The target is a ferritin-like domain-containing protein from Alphaproteobacteria. Its binding site is a largely hydrophobic surface built from helices, with a few polar and charged side chains among the aromatic and aliphatic ones.

Target sequence: MGLQSAFRARFLDVLASIYIYNEHRGYTSLDRVLEAVRARCADNPAFIAEVEKHRADEEKHYRMFKRWFELQGRMPLKVDRTCGHIDHFIESVFGCTIDELDTDAIIADGDEFEKLCRVIMITEQRGMEQVEVLLKNPHIRSDKAMKRIFEVVERDEPDHYRPYERWLQANGRRPKPRWRELWTDYWIHKSLMLAKLPAVFINRRNARLTSWPDEDPQAYAI

The starting design is a helical minibinder of 66 residues: MISFNEMALVLFVVYEESKENGDDDDEAAAKAVIVVTLYSIIKSINDDDLDDDEIIKISKYLLKKL

Predicted structure:
Amino acid sequence: MGLQSAFRARFLDVLASIYIYNEHRGYTSLDRVLEAVRARCADNPAFIAEVEKHRADEEKHYRMFKRWFELQGRMPLKVDRTCGHIDHFIESVFGCTIDELDTDAIIADGDEFEKLCRVIMITEQRGMEQVEVLLKNPHIRSDKAMKRIFEVVERDEPDHYRPYERWLQANGRRPKPRWRELWTDYWIHKSLMLAKLPAVFINRRNARLTSWPDEDPQAYAI
Amino acid sequence: MISFNEMALVLFVVYEESKENGDDDDEAAAKAVIVVTLYSIIKSINDDDLDDDEIIKISKYLLKKL
């Protein structure tokens, strides 16, 4: 295998492994978001439906990456929540992991609910910007299946932040992103791009998943 | 400023070249980090657009200077 072909293979392998983790993390965490949205926004079935669509799209994206790995004949690299933008964001802003989020407290406190909506909105806007950059990348463009996945993701992304934006503007006390939230997003993104992703990329001893997380809830467990 | 594609290519090239020269995995990773840091500094001073072949050549040159 030539140097350029080997690089492309490694680049796509790492990229897809990071994305499949984040898509799965996204749709499973949206189940908890939906619990809060259904409780606080029961009189707004349109917003509930939009969040349900967001969750469905995240699962669709996960399954497209899963299919890409199946076609490659290998499992994704086993990454963890240190590779997750939303994982870091929730930990920084709420002081707990996504899995530890107190949904009842978020339902009870409108300021906490609005904060969750702003965090999701900011994260999805970041994701859209990143996908636009990736679709210009020659290694992604040269893999027809990977290019198609990111085209679908790009098409779907506006529908993942706009519902939260609209709801916040119509109903929120603090509808705009807070400077601390924007600062947190910025540094999480920079840390992931400049430190974490390079560390995953250079680590040739990374284990691979032995089971799919949609089939085994312990797939990402240590 | 260095792009992710540039960083990934530099890391990859230096790692592979270091392994070809007989370094173990840890040595190769350490050299890759050092070289990408040097490349990033040079890029902050002189932000010319480079193609992949130029990036590969510079990466190998910087590794040689270690």

The binder's first helix makes most of the contacts, lying against target residues that include F7, F11, P198 and F201, while binder E16 forms a salt bridge with target R204. Each variant is made from the best design so far, called the template, and compared with it. All structures and outcomes here are computed predictions, plausible but untested by experiment.

True or false: with V36L, the binder is predicted to bind less well than the starting design.

Result: False; it is predicted to bind far better. In the binder's second helix, V36 has no stable contact with the target. Leucine, one carbon longer, reaches target P198 and probably fills a gap. Binder M1 also settles against target Y186, H189 and K190. This variant becomes the template.

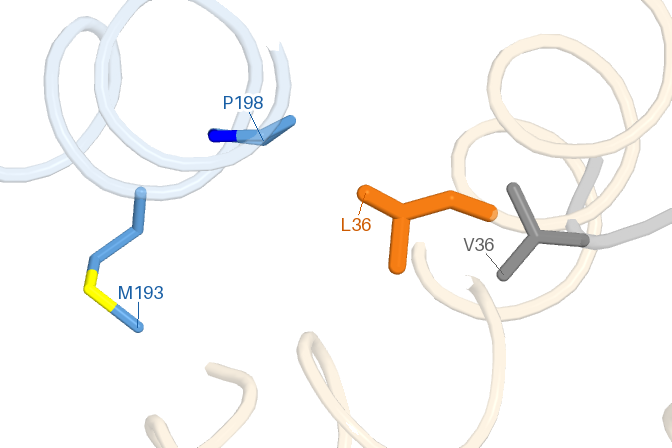
V36L beside target M193 and P198, with the old side chain in gray, the new one in orange and target residues in blue. Dashes in these pictures mark polar contacts in a single prediction; the description keeps to bonds found in a majority of the models.

Can I order M7L without worrying about losing binding?

Result: No, predicted binding drops sharply. Binder M7 lies across target M193, L197 and P198, whereas leucine keeps only P198, and binder M1 loses its contacts too. Methionine's long, unbranched chain seems to follow this surface better. The template keeps M7.

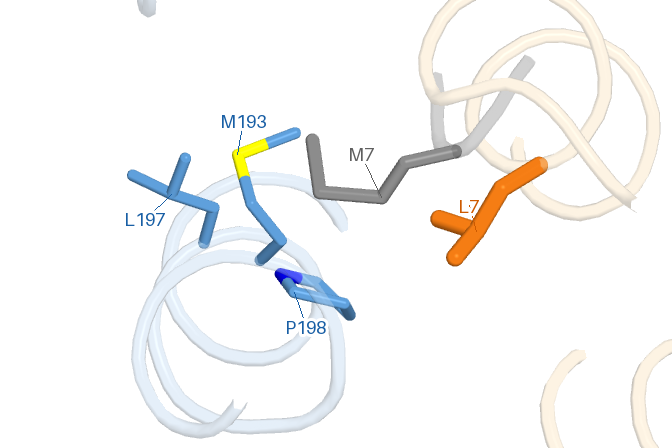
M7L with target M193, L197 and P198.

Which better describes the variant with S3N, A8S, A29S and L36V: a stronger binder than the template, or a weaker one?

Result: A much weaker one, by prediction. Returning to valine gives up the contact between binder position 36 and target P198, and serine at 29 only grazes target I202. Undoing the earlier gain is a likely cause, though the four edits cannot be separated here. None is kept.

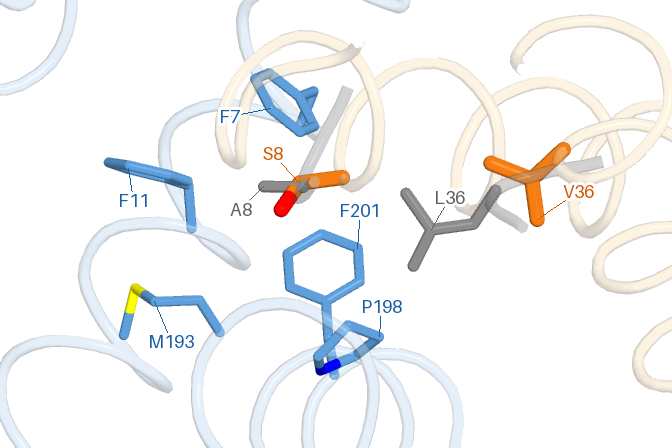
A8S and L36V among target F7, F11, M193, P198 and F201.

True or false: Y15S weakens predicted binding relative to the template.

Result: True, and by a lot. Binder Y15 rests against target I202 and R204, and with serine the binder can no longer be placed reliably. A small hydroxyl side chain presumably cannot replace the ring's broad packing surface.

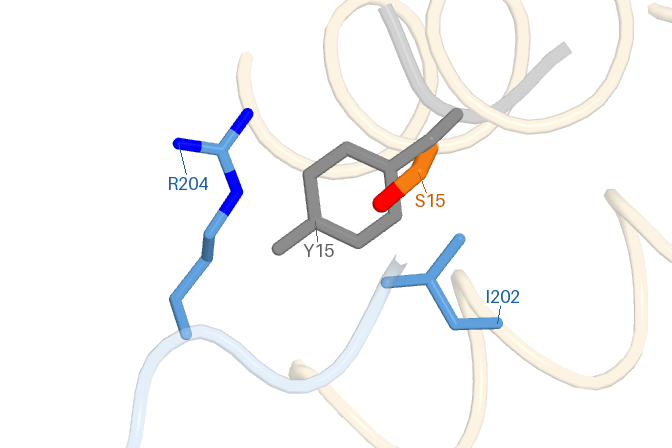
Y15S next to target I202 and R204.

Can I order A8L and expect binding to hold?

Result: No, binding is expected to fall steeply. Binder A8 sits against target F7 and F201. Leucine touches these as well as target F11, L197 and P198, but binder M1 loses its hold. The extra bulk may disturb how the helix sits, so more contacts need not mean a better fit.

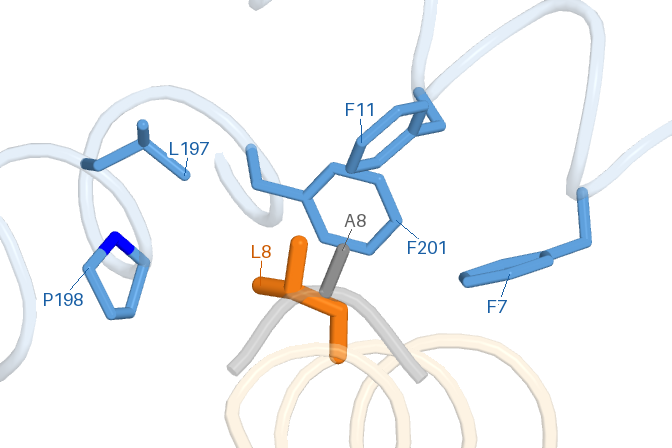
A8L among target F7, F11, L197, P198 and F201.

Is the A8K variant a stronger binder than the template, or a weaker one?

Result: A far weaker one in the model, with no dependable bound arrangement. Where alanine fits against target F7 and F201, lysine would bring both length and a charge that is costly to bury. The template keeps A8.

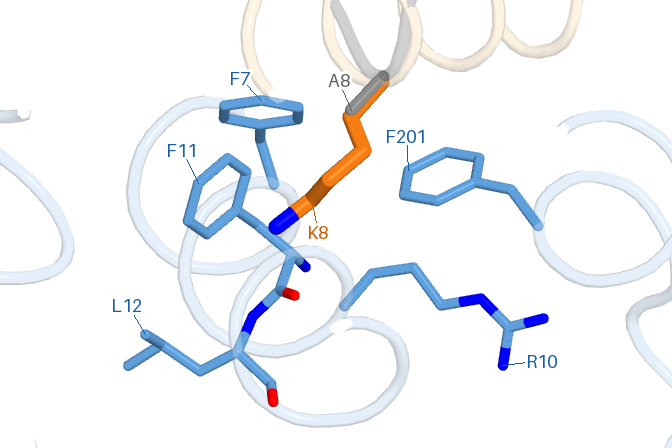
A8K laid onto the template's pose, with target F7, R10, F11, L12 and F201.

True or false: with Y15V, the binder no longer binds as well as the template.

Result: True; predicted binding is much weaker. Valine only brushes target I202 and misses target R204, and binder E16 loses its salt bridge. Taken with Y15S, this suggests that the position needs tyrosine's reach, which neither a small polar nor a small hydrophobic residue supplies.

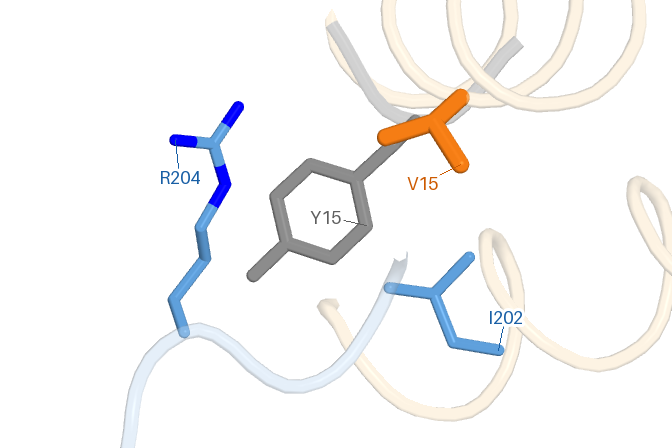
Y15V next to target I202 and R204.

Can I order S3N, N5F, A8M and F12Y together without losing binding?

Result: No, a large loss is predicted. Phenylalanine at binder position 5 adds contact with target L134 but gives up the hydrogen bond to target N137. Methionine at 8 spreads onto target F11 and P198, tyrosine at 12 reaches target R10, and binder M1 disengages. Crowding at 8 would echo A8L, but no single edit can be blamed.

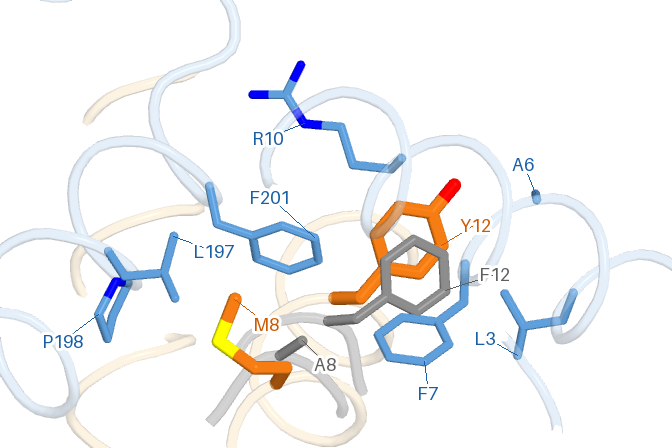
F12Y and A8M with target residues including F7, R10, P198 and F201.

Which better describes the combination of S3N, M7Y, A8M and L9Y: stronger than the template, or weaker?

Result: Much weaker, as modelled. Tyrosine at binder position 7 trades target M193, L197 and P198 for L194. Methionine at 8 adds target P198, and tyrosine at 9 adds target Q4. Positions 7 and 8 are both plausible culprits, given the single edits there. The template stands.

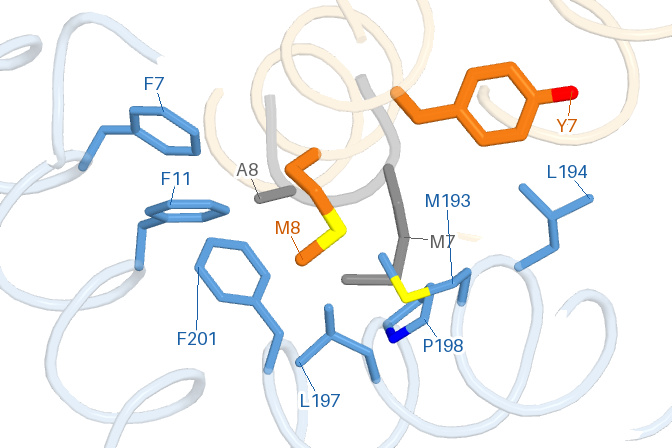
A8M and M7Y with target residues including F7, M193, L194, P198 and F201.

True or false: T37R leaves the binder with weaker predicted binding than the template.

Result: False; it is predicted to bind better. Neither threonine nor arginine makes a lasting target contact from this second-helix position in this comparison. Binder L11 gains contact with target I202, but the contacts do not clearly explain the improvement. T37R joins V36L in the template.

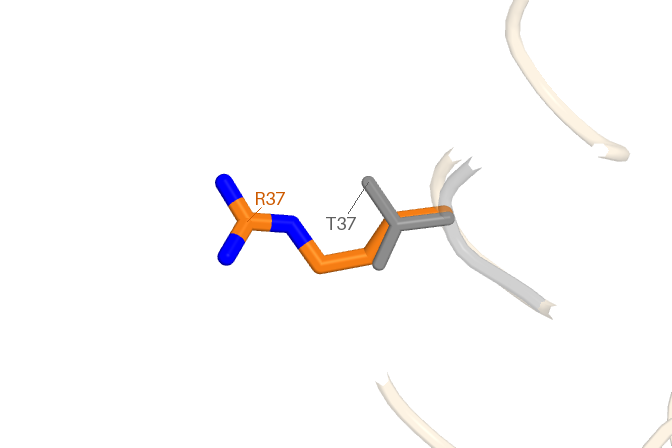
T37R, with no target residue close enough to be drawn.

Can I order F12P without putting binding at risk?

Result: No, predicted binding falls heavily. Binder F12 covers target L3, A6, F7 and F201, and the proline variant has no trustworthy placement. Proline removes the aromatic ring and lacks the backbone NH used in helical hydrogen bonding, so it may harm both packing and the first helix itself.

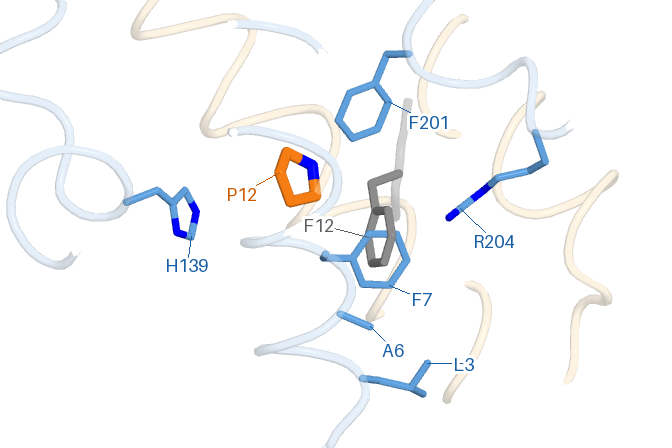
F12P with target L3, A6, F7, H139, F201 and R204.

Do S3N, A8S, L50Y and D52M together make a stronger binder than the template, or a weaker one?

Result: A stronger one, by prediction. Binder N3 now meets target V133, and binder M52 lies against target P138, while position 50 still has no stable contact. Serine at 8 keeps alanine's contacts with target F7, F11 and F201. Elsewhere, binder I2 gains a backbone hydrogen bond to target H189, and binder F4 reaches target V14 and I18.

All four edits enter the template, with none individually credited. S3N and A8S also appear in an earlier, much weaker predicted binder, so a group's outcome is no verdict on each member.

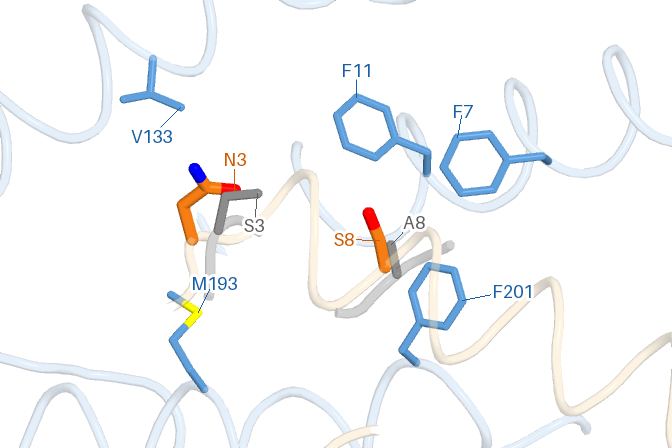
A8S and S3N with target F7, F11, V133, M193 and F201.

True or false: with F4G, the binder no longer matches the template's binding.

Result: True; it is predicted to bind far less well. Binder F4 nestles among target F11, V14, L15, I18, L134, M193 and L197. With glycine, no convincing complex emerges, probably because this hydrophobic pocket is left empty and the helix becomes more flexible.

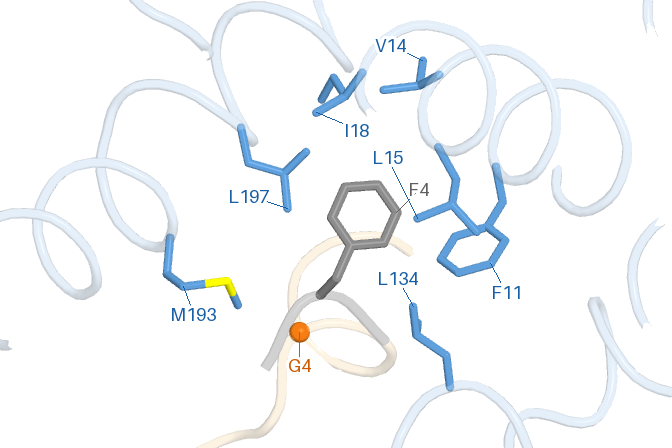
F4G among target F11, V14, L15, I18, L134, M193 and L197.

Can I order F12K and count on keeping binding?

Result: No, expect a large drop. Lysine keeps contact with target F7 and finds target H139, but loses target A6 and F201 as the binder shifts. Lysine is comfortable in helices, so the missing ring is a likely problem shared with F12P.

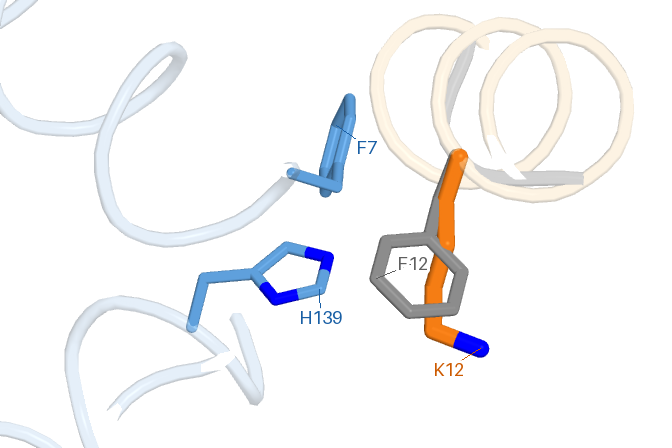
F12K with target F7 and H139, the old binder laid onto the new pose.

Which better describes the variant with M1I, L9A, L36M and R37L: stronger than the template, or weaker?

Result: Far weaker, in the model. The binder shifts, and position 1 lets go of target Y186, H189 and K190, while position 36 leaves target L194 and P198. Leucine at 37 loses a hydrogen bond that R37 makes to the target's L194 backbone in the current template. Alanine at 9 still touches target F7. Any of these losses could matter, and the edits are dropped.

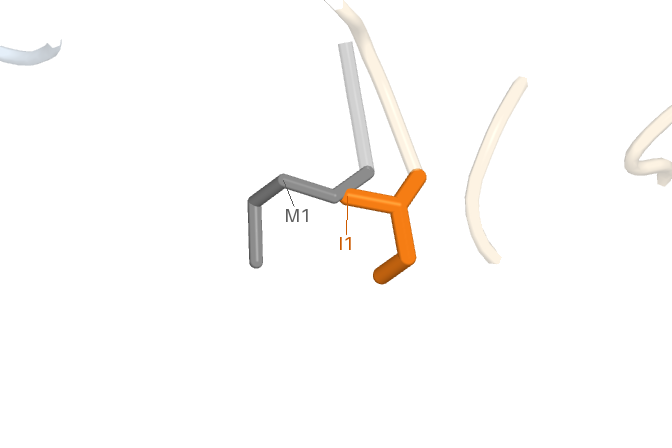
M1I, the old binder laid onto the new pose, with no target residue near enough to be drawn.

True or false: L36F lowers predicted binding relative to the template.

Result: True, it is predicted to bind less well. Phenylalanine keeps target L194 and P198 and adds M193, but binder M1, I2 and F4 lose contact with target K190, L194 and I18, respectively. Valine appears too short here, while phenylalanine may be bulky enough to nudge the binder's N-terminus aside. Leucine stays.

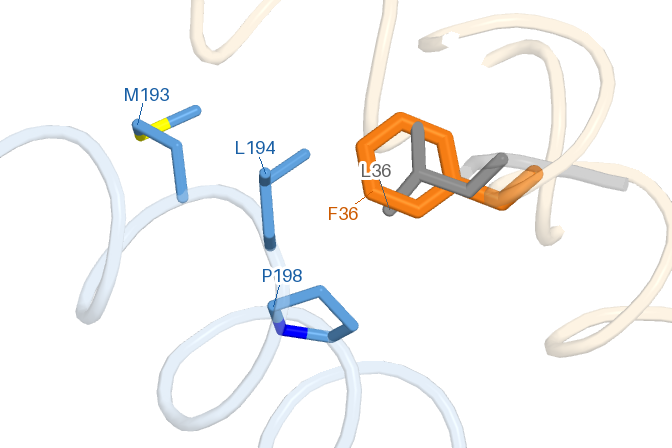
L36F beside target M193, L194 and P198.

Can I order L11F without worrying about weaker binding?

Result: No, binding is expected to drop sharply. Binder L11, in the first helix, fits against target P198, F201 and I202. With phenylalanine, the model finds no reliable way to seat the binder, perhaps because the larger, rigid ring crowds a space that leucine already fills. The template keeps L11.

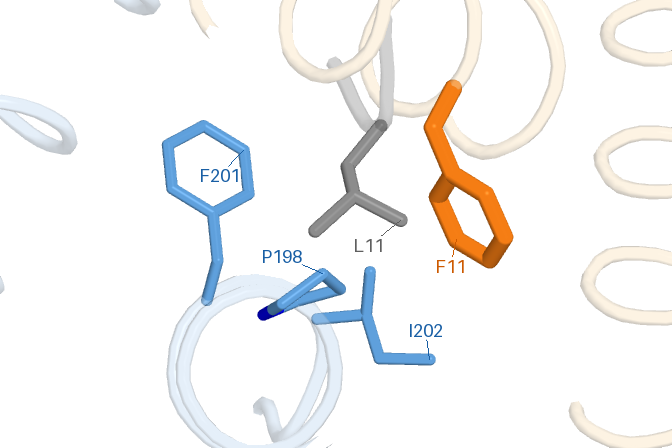
L11F with target P198, F201 and I202.

Which better describes the N5R variant: a stronger binder than the template, or a weaker one?

Result: A weaker one, by prediction. Binder N5 hydrogen-bonds to target N137 and the backbone of target V133. Arginine loses both bonds and merely skims target F11 and N137. It can donate hydrogen bonds too, but is probably too long for this geometry.

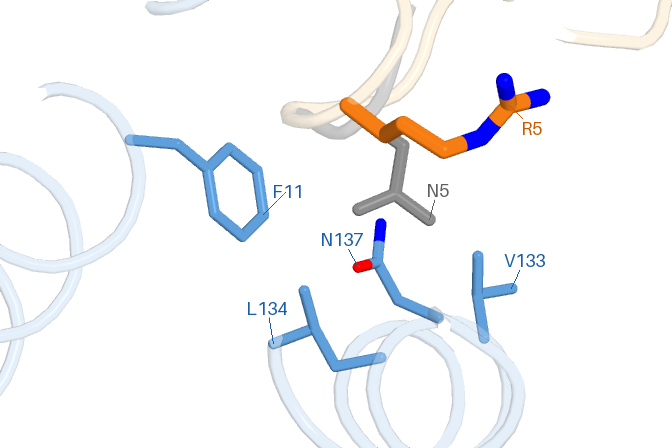
N5R with target F11, V133, L134 and N137.

The best design overall carries S3N, A8S, V36L, T37R, L50Y and D52M. It has a confidently modelled interface and is predicted to bind far better than the starting design.

Final sequence: MINFNEMSLVLFVVYEESKENGDDDDEAAAKAVIVLRLYSIIKSINDDDYDMDEIIKISKYLLKKL

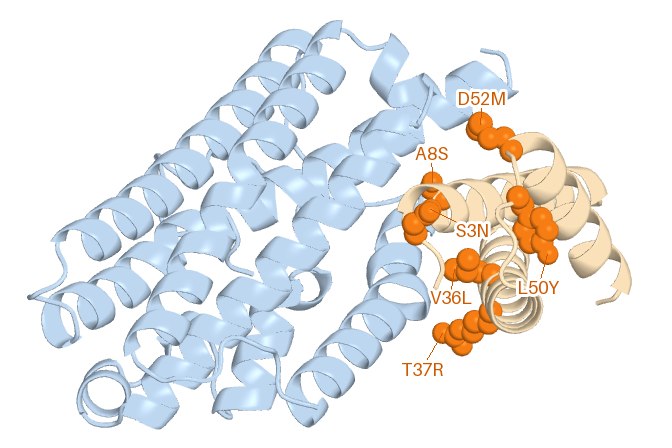
The final complex, with the target in pale blue, the binder in pale orange and side chains that differ from the start as orange spheres.

Against this target, the predictions favor a first helix with closely fitted hydrophobic side chains. Binder F4 fills the pocket around target F11 and L134, binder F12 covers target F7 and F201, and binder Y15 reaches target R204. Between these rings, the binder does best with flexible methionine at 7, a small alanine or serine at 8, and leucine at 11. Polar contacts complete the fit, through a short hydrogen-bonding asparagine at 5 and the salt bridge from binder E16.

On the binder's second helix, the predictions favor leucine at 36, against target L194 and P198, and arginine over threonine at 37. They also tend to favor designs that keep binder M1 seated on the target. They argue against removing the rings at binder positions 4, 12 and 15, placing lysine at 8 or 12, and adding bulky side chains at 8, 11 or 36, even when a larger side chain touches more of the target.